Swaps in an antibody Fv against a DUF493 domain protein

A leucine at the very end of the target chain closes a run of four hydrophobic strand residues in the binding site. Neighbouring strands, loops and helices surround it with a mix of apolar, polar and charged side chains. The target is a DUF493 domain-containing protein from Planctomycetaceae, possibly a single domain of it, and the binder is an antibody Fv. All structures and binding outcomes here are computed, and none is measured.

Target sequence: MKNHLPPQDLLEATHDFPCPYTFKIIGLANESFIQDVVSAVRKGMQFDFDPPYESRESSGGKHIALTFEPVAENSTQVLSVYSEIQTIEGVILLL

Starting design: VH: EVQLVQSGAEVKKPGASVKVSCKASGYDFEMYAMHWVRQAPGQGLEWIGGILPVIEEPKYRQKFQGRVTMTADTSTSTVYMELSSLRSEDTAVYYCARAEVGTGLGIFASPFDVWGQGTLVTVSS VL: DVQVTQSPSSLSASVGDRVTITCRSSQSLRLSYDKELLSWYLHKPGKAPQLLIYEVSNRASGVPDRFSGSGSGTDFTLTISSLQPEDFATYYCMQTASAPPTFGQGTKVEIK

Predicted structure:
């Protein structure tokens, strides 16, 4: 399982913060997973609102992909979101 | 055991299309990326594109954009690559190859750890 | 695109020889302070390519100890410490640090 955080220096070298940052999370297709991920992104971003996202079930119906594109203020905020997402039991891949 | 088994050799005329299949077994098909690489006679390896079946978002090398389509069929654990508007320069052995997917690195970051046996596509008039 | 260039394009060697192949990238492949996404493959005609080395220096499962990788930044080396009959093949490096993945042009290792 290759679910480790991206290095902070790579994030800073490849992005000019603040900027939009894409989070794509794959897990088993169920409603509680969706809500858990939305809450994790909200918490990591320190938002007062649920972040907008797109969802897509896989063609086999077994998995769901969630895509968020919030504006990240800095690399620390990005890592905070990843850390919150990693605590979610249903996460299979972070892209 | 992890295996990738490709469809058989094809002979095509210029302007036609070819669709090569790659059937996977022995692993969680949706969770690994599948790449396509070709080798023209006397040439090195060239990456064509890749797909992660769980999200079905293929990525293509720019030179093939508009001529290549990659799809995945989860029910048969098979990835397809279709190349259209064939030219003699498209004569090559086409390989599928599997790669793990890592957090924050996307489908492009991992080595190609398992390869199919190759499919010879010959384009001649 | 990041270009990777291999040297030499071909070489002749005898069984038991030490063989060194280099791969140079047009940009640094460093993603973190010690992680670089450079891999090496062996390819024989009529056979599938085979992963030998990933992340510069890690041997893939089942790959003999005579294969080793080293390097950093833009310069990388594959070493075969004692060439065996089954090692006569073409070798490729590939970078995956920057999309799209790109291969070196290959190094053909031939029997002398």
């Amino acid at each position: 399982m290759k679910n480790h955080l991206p290095p902070q220096d790579l994030l800073e070298a490849t992005h000019d913060f603040p900027c939009p940052y894409t989070f794509k999370i794959i897990g088993l297709a169920n409603e509680s997973f969706i809500q858990d991920v939305v809450s994790a992104v909200r918490k990591g971003m320190q938002f007062d609102f649920d972040p907008p996202y797109e969802s897509r079930e896989s063609s086999g119906g077994k998995h769901i992909a969630l895509t968020f594109e919030p504006v990240a203020e800095n690399s620390t905020q990005v890592l905070s979101v990843y850390s919150e997402i990693q605590t979610i039991e249903g996460v299979i891949l972070l892209l | 055991e992890v295996q990738l088994v490709q469809s058989g050799a094809e002979v095509k005329k210029p302007g036609a299309s070819v669709k090569v299949s790659c059937k996977a077994s022995g692993y969680d098909f949706e969770m690994y990326a599948m790449h396509w690489v070709r080798q023209a006679p006397g040439q090195g390896l060239e990456w064509i594109g890749g797909i992660l079946p769980v999200i079905e978002e293929p990525k293509y090398r720019q030179k093939f954009q508009g001529r290549v389509t990659m799809t995945a069929d989860t029910s048969t654990s098979t990835v397809y690559m279709e190349l259209s508007s064939l030219r003699s320069e498209d004569t090559a052995v086409y390989y599928c190859a599997r790669a793990e997917v890592g957090t924050g690195l996307g489908i492009f970051a991992s080595p190609f750890d398992v390869w199919g046996q190759g499919t010879l596509v010959t384009v001649s008039s | 695109d990041v270009q990777v260039t291999q040297s030499p394009s071909s070489l002749s060697a005898s069984v038991g020889d030490r063989v060194t192949i280099t791969c140079r990238s047009s940009q640094s492949l460093r993603l973190s302070y010690d992680k670089e996404l450079l891999s090496w493959y062996l390819h024989k005609p009529g056979k599938a390519p085979q992963l030998l080395i990933y992340e510069v220096s890690n041997r893939a499962s089942g790959v003999p100890d005579r294969f080793s990788g080293s390097g950093s930044g833009t310069d990388f080396t594959l070493t075969i410490s004692s060439l065996q009959p089954e090692d006569f093949a073409t070798y490729y490096c590939m970078q995956t640090a920057s999309a799209p993945p790109t291969f070196g042009q290959g190094t053909k290792v031939e029997i002398k």

Binder residues carry the label VH or VL, and numbering runs sequentially along each chain instead of following an antibody scheme.

Trial 1 swaps I to S at VH position 55, in CDR-H2, and is predicted to impair binding. The isoleucine lies against target K24 and I26, while its backbone hydrogen bonds to target R56. The serine variant has no reliable modelled placement, but a small polar side chain probably leaves this strand surface poorly covered. The isoleucine stays.

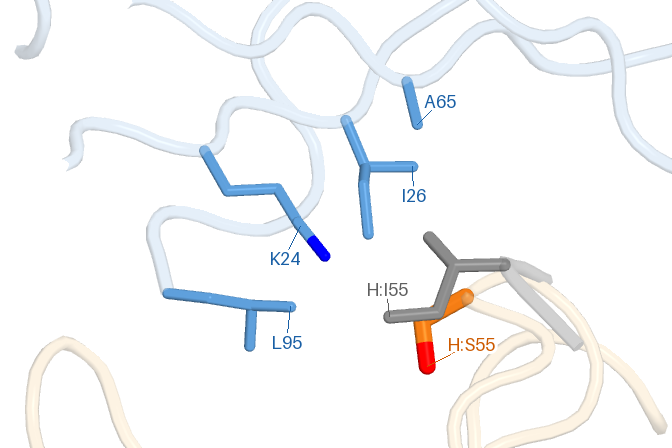
I to S at VH position 55, with the old side chain in gray, the new one in orange, and target K24, I26, A65 and L95 in blue. Dashes in these pictures mark polar contacts in a single prediction; only those that persist from model to model count as bonds in the text.

In trial 2, L to D at VH position 52, also in CDR-H2, is expected to hurt binding badly. The leucine rests on the target's terminal L95. The aspartate variant's contacts are uncertain, though a carboxylate is costly to strip of water and would be a poor partner for a leucine side chain. The starting design remains the best design so far.

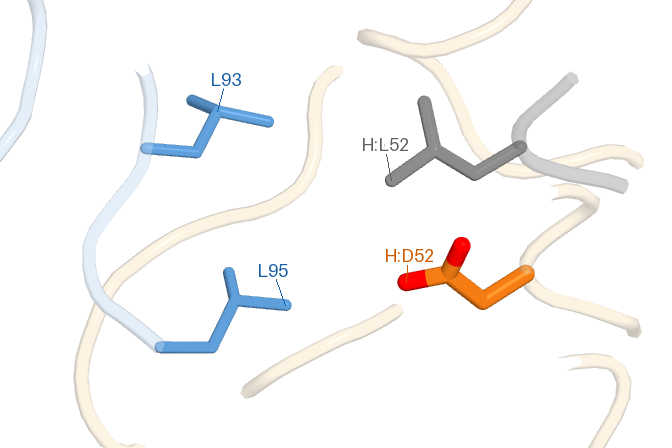
L to D at VH position 52, beside target L93 and L95.

Trial 3 takes E to L at VH position 30, in CDR-H1, and is predicted to improve binding greatly. The glutamate hydrogen bonds to target S58 and H63 and leans on the histidine, whereas the leucine only grazes target H63, I92 and L93. The whole binder shifts. VH M31 trades target H63 for M1, VH I55 trades target K24 for E57, VH V54 reaches target I92, and framework VH T74 loses its hydrogen bond to target S59. Since the leucine touches so little, the gain may come from the new seating. The swap is carried forward.

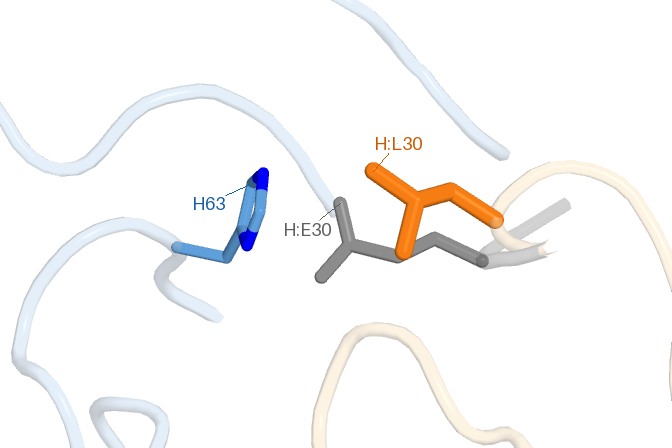
E to L at VH position 30 near target H63, with the old binder laid onto the new pose.

Trial 4 combines L to K at VH position 52, E to V at VH position 56 and S to K at VL position 32. Together they are predicted to impair binding severely. Beforehand, VH L52 sits on target L93 and L95, VH E56 in CDR-H2 hydrogen bonds to target R56 and S59, and VL S32 in CDR-L1 meets target D9 and L10. The variant cannot be placed with confidence, and this trial alone cannot divide the blame. All three swaps are dropped.

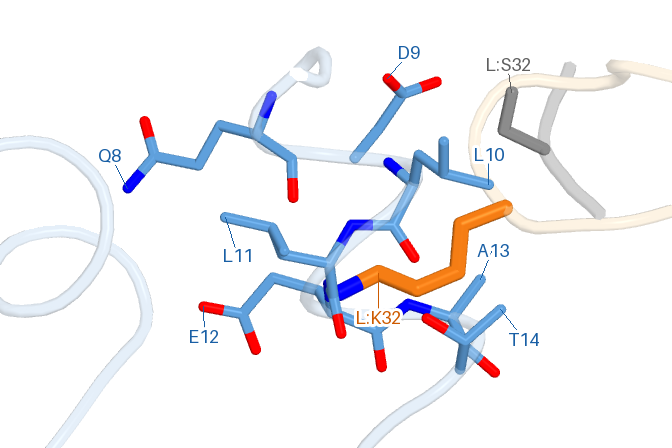
S to K at VL position 32 beside target Q8 through T14, with the variant laid onto the earlier design's pose.

Trial 5 makes L to K at VH position 52 on its own, which is expected to hurt binding heavily. No dependable structure shows what replaces the leucine's contacts with target L93 and L95. With both charges faring poorly, this patch appears to need an apolar partner. The lysine could suffice to explain trial 4, leaving the other two swaps there unjudged. The leucine is retained.

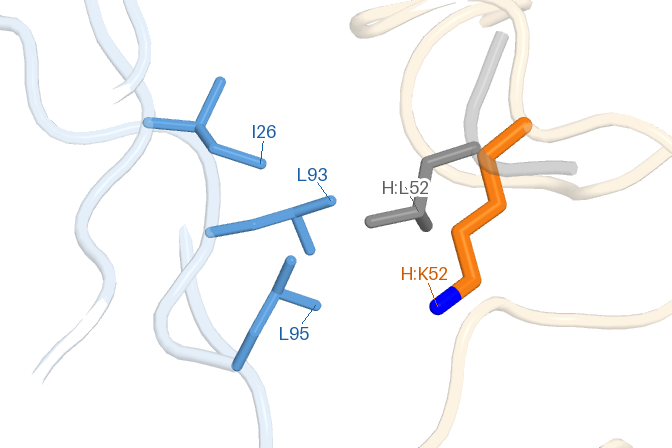
L to K at VH position 52, with target I26, L93 and L95.

In trial 6, M to R at VH position 31, in CDR-H1, is expected to help binding. The methionine touches target M1 and I92. Arginine gives up the first, keeps the second and adds a hydrogen bond to the backbone of target I92. Its long stem and donor tip plausibly suit a spot that offers both an apolar side chain and a backbone carbonyl. The arginine joins the best design so far.

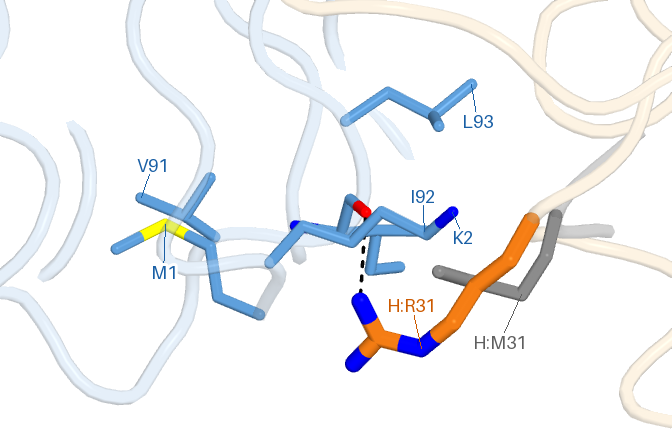
M to R at VH position 31, among target M1, K2, V91, I92 and L93.

Trial 7, E to T at VH position 57 in CDR-H2, leaves predicted binding about the same. A salt bridge with target K24 gives way to a hydrogen bond with target R56, and one polar contact may simply offset the other. The glutamate is kept.

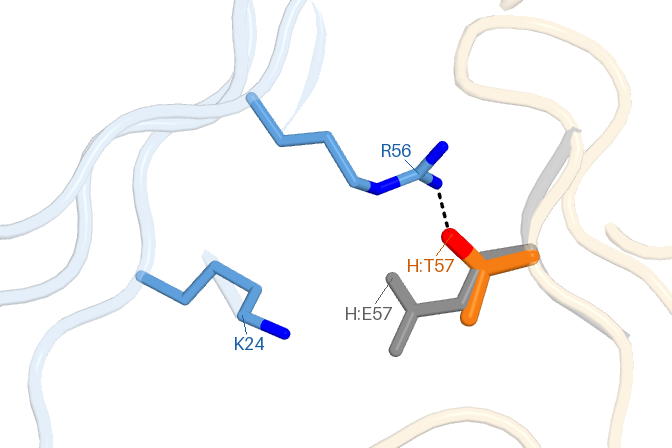
E to T at VH position 57, with target K24 and R56.

Trial 8 brings T to V at VH position 103 and G to P at VH position 106, both in CDR-H3, along with Y to P at VL position 33 in CDR-L1. The set is predicted to improve binding. Valine keeps the threonine's packing against target P6, Y82 and L94 but loses its hydrogen bonds to the backbone of target H4 and L94. VH position 106 has no lasting target contact before or after. At VL position 33, a backbone hydrogen bond to target D9 fades to a faint touch. Valine may suit its largely apolar surroundings, and prolines can stiffen loops, but no single swap can take the credit. All three are carried forward.

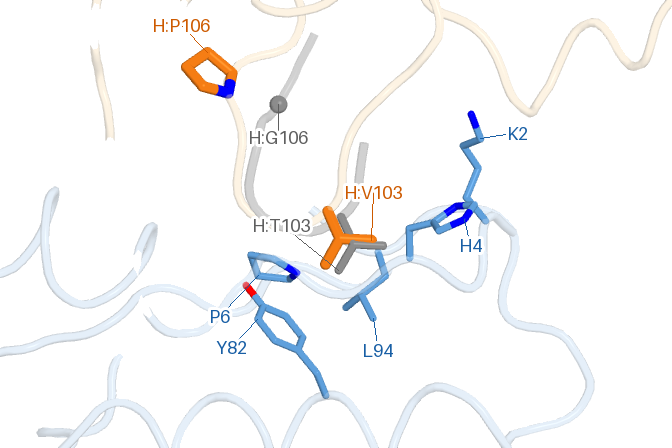
T to V at VH position 103 and G to P at VH position 106, with target K2, H4, P6, Y82 and L94.

Trial 9 swaps G to E at VH position 104, in CDR-H3, and is expected to hurt binding. The glycine lightly brushes target Y21, Y82, L94 and L95. Glutamate lies against target Y21 and hydrogen bonds to it, and VH V54 gains a backbone hydrogen bond to target H63. These added contacts do not explain the loss, which may reflect a partly buried charge or a loop shape that needs glycine. The swap is set aside.

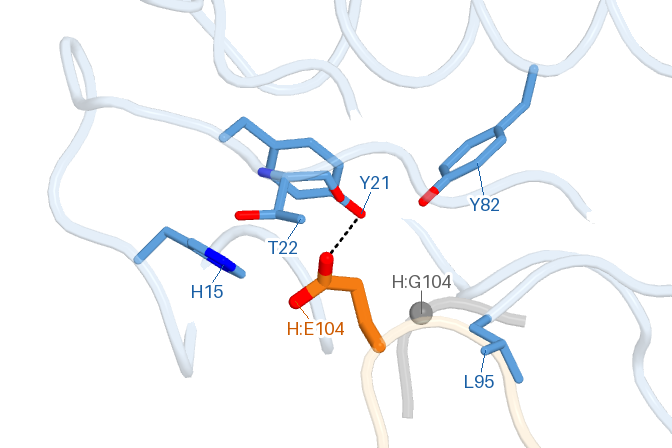
G to E at VH position 104, with target H15, Y21, T22, Y82 and L95.

In trial 10, P to R at VL position 33 makes little difference to predicted binding. Either residue only skims target D9, so the arginine forms no salt bridge despite the nearby acid. Elsewhere, VH L30 settles against target H63. The proline stays.

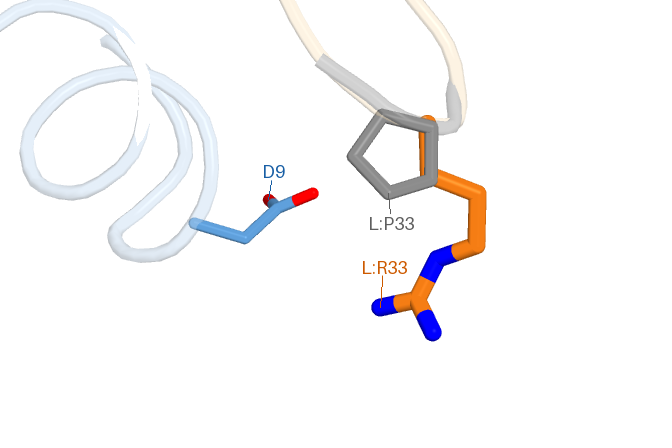
P to R at VL position 33, near target D9.

Trial 11 changes L to H at VH position 30, and binding is expected to hold about level. Histidine rests on target H63, replacing the leucine's glancing contacts with target H63, I92 and L93. The closer contact brings no evident benefit, and the best design so far is unchanged.

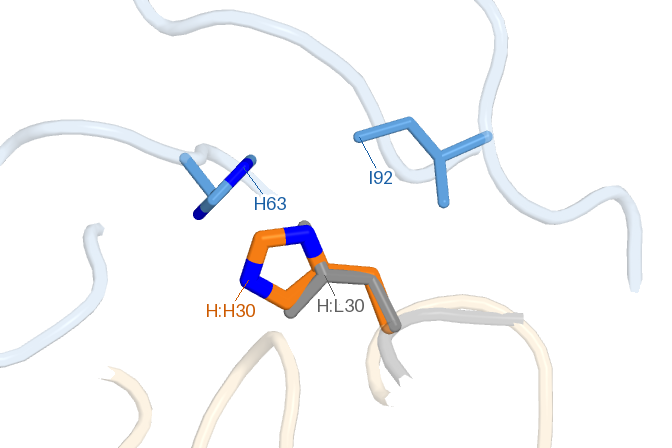
L to H at VH position 30, beside target H63 and I92.

Trial 12, E to D at VH position 56, is predicted to be roughly neutral for binding. The shorter acid keeps the backbone hydrogen bond to target R56 but loses the glutamate's hydrogen bonds and packing with target S59. VH V54 gains a backbone hydrogen bond to target H63, while VH I55 parts from target E57. The contacts with target S59 seem dispensable or easily compensated. The glutamate remains.

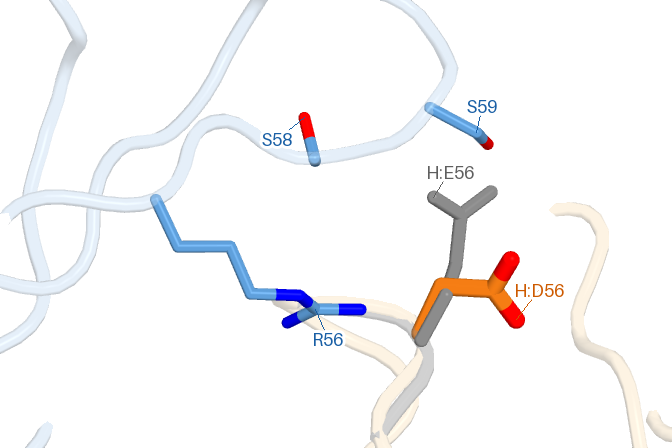
E to D at VH position 56, with target R56, S58 and S59.

In trial 13, L to H at VH position 52 is predicted to impair binding sharply. Histidine meets target L93 where the leucine meets target L95. Around it, VH R31 loses its packing against target I92 and VH V54 leaves target H63 and I92, although VH L30 gains target H63 and VH I55 gains target K24 and L95. A polar ring apparently serves this hydrophobic patch as poorly as aspartate or lysine does. The swap is dropped.

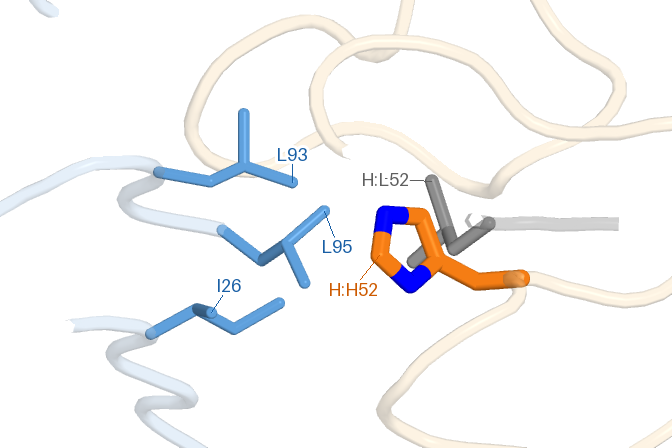
L to H at VH position 52, with target I26, L93 and L95.

Trial 14 combines R to K at VH position 31, V to T at VH position 103 and P to Y at VL position 33. Predicted binding hardly moves. Lysine lacks the arginine's hydrogen bond and only brushes target I92 and L93. Threonine keeps the contacts with target P6, Y82 and L94 and regains a hydrogen bond to that leucine's backbone. Tyrosine, like proline, scarcely reaches target D9, and VH L30 picks up target H63. Undoing two swaps from trial 8 at no clear cost hints that VH P106 matters, but the present swaps could also offset one another. None is adopted.

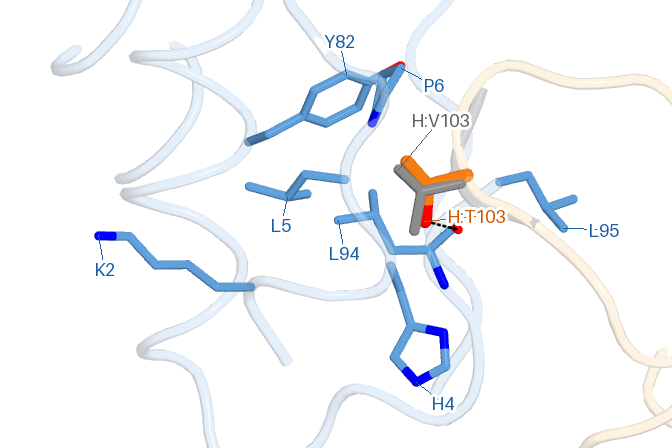
V to T at VH position 103, with target residues including H4, P6, Y82 and L94.

Trial 15 swaps L to N at VH position 30, with no appreciable change expected in binding. Both residues make only marginal contact with target H63, I92 and L93, and VH E56 loses its packing against target S59. Since leucine, histidine and asparagine fare alike, the gain in trial 3 probably owes more to removing glutamate than to adding a hydrophobic group. The leucine stays.

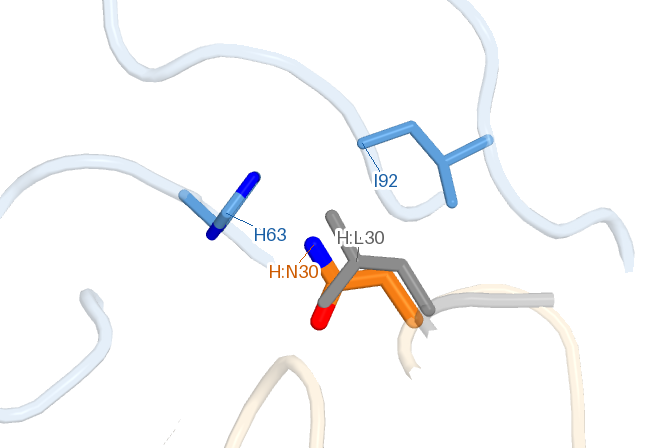
L to N at VH position 30, near target H63 and I92.

The best design overall is the one from trial 8. It differs from the start by having VH L30, R31, V103 and P106 and VL P33. It is predicted to bind far better than the start, and its interface is modelled with confidence.

Final design: VH: EVQLVQSGAEVKKPGASVKVSCKASGYDFLRYAMHWVRQAPGQGLEWIGGILPVIEEPKYRQKFQGRVTMTADTSTSTVYMELSSLRSEDTAVYYCARAEVGVGLPIFASPFDVWGQGTLVTVSS VL: DVQVTQSPSSLSASVGDRVTITCRSSQSLRLSPDKELLSWYLHKPGKAPQLLIYEVSNRASGVPDRFSGSGSGTDFTLTISSLQPEDFATYYCMQTASAPPTFGQGTKVEIK

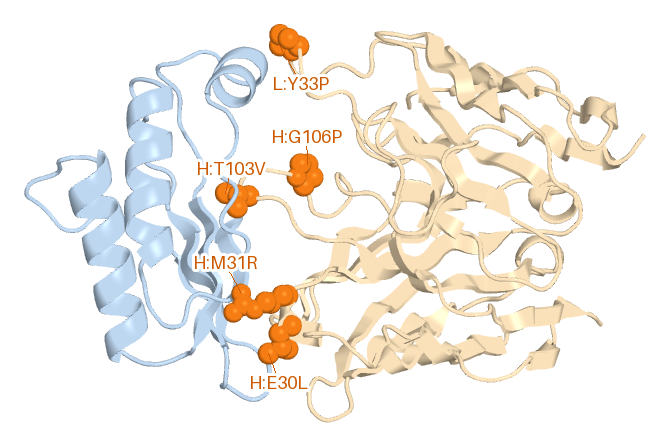
The whole final complex, with the target in pale blue, the binder in pale orange and the side chains that differ from the start as orange spheres.

The predictions favor a core of aliphatic side chains against the target's strands. VH L52 and V101 cover target L95, VH V54 and I55 lie on target I26 and H63, and VH V103 sits among target P6, Y82 and L94, where threonine also appears to fit. Around this core, they favor arginine over methionine at VH position 31, reaching the backbone of target I92, and an uncharged residue at VH position 30. Proline at VH position 106 belongs to a favored set, though it is never tested alone.

The rim looks more tolerant. VH position 56 accepts either acid, VH position 57 can exchange its salt bridge with target K24 for a hydrogen bond, and VL position 33 takes proline or arginine. VH E100 pairs with target K2, and VL L31, S32 and K35 gather on target L10, but their individual worth is unknown, as is the cost of VL D34 lying near the like charge of target D9. The predictions argue most strongly against charged or polar residues at VH position 52 and glutamate at VH position 30, and also against serine at VH position 55 and glutamate at VH position 104.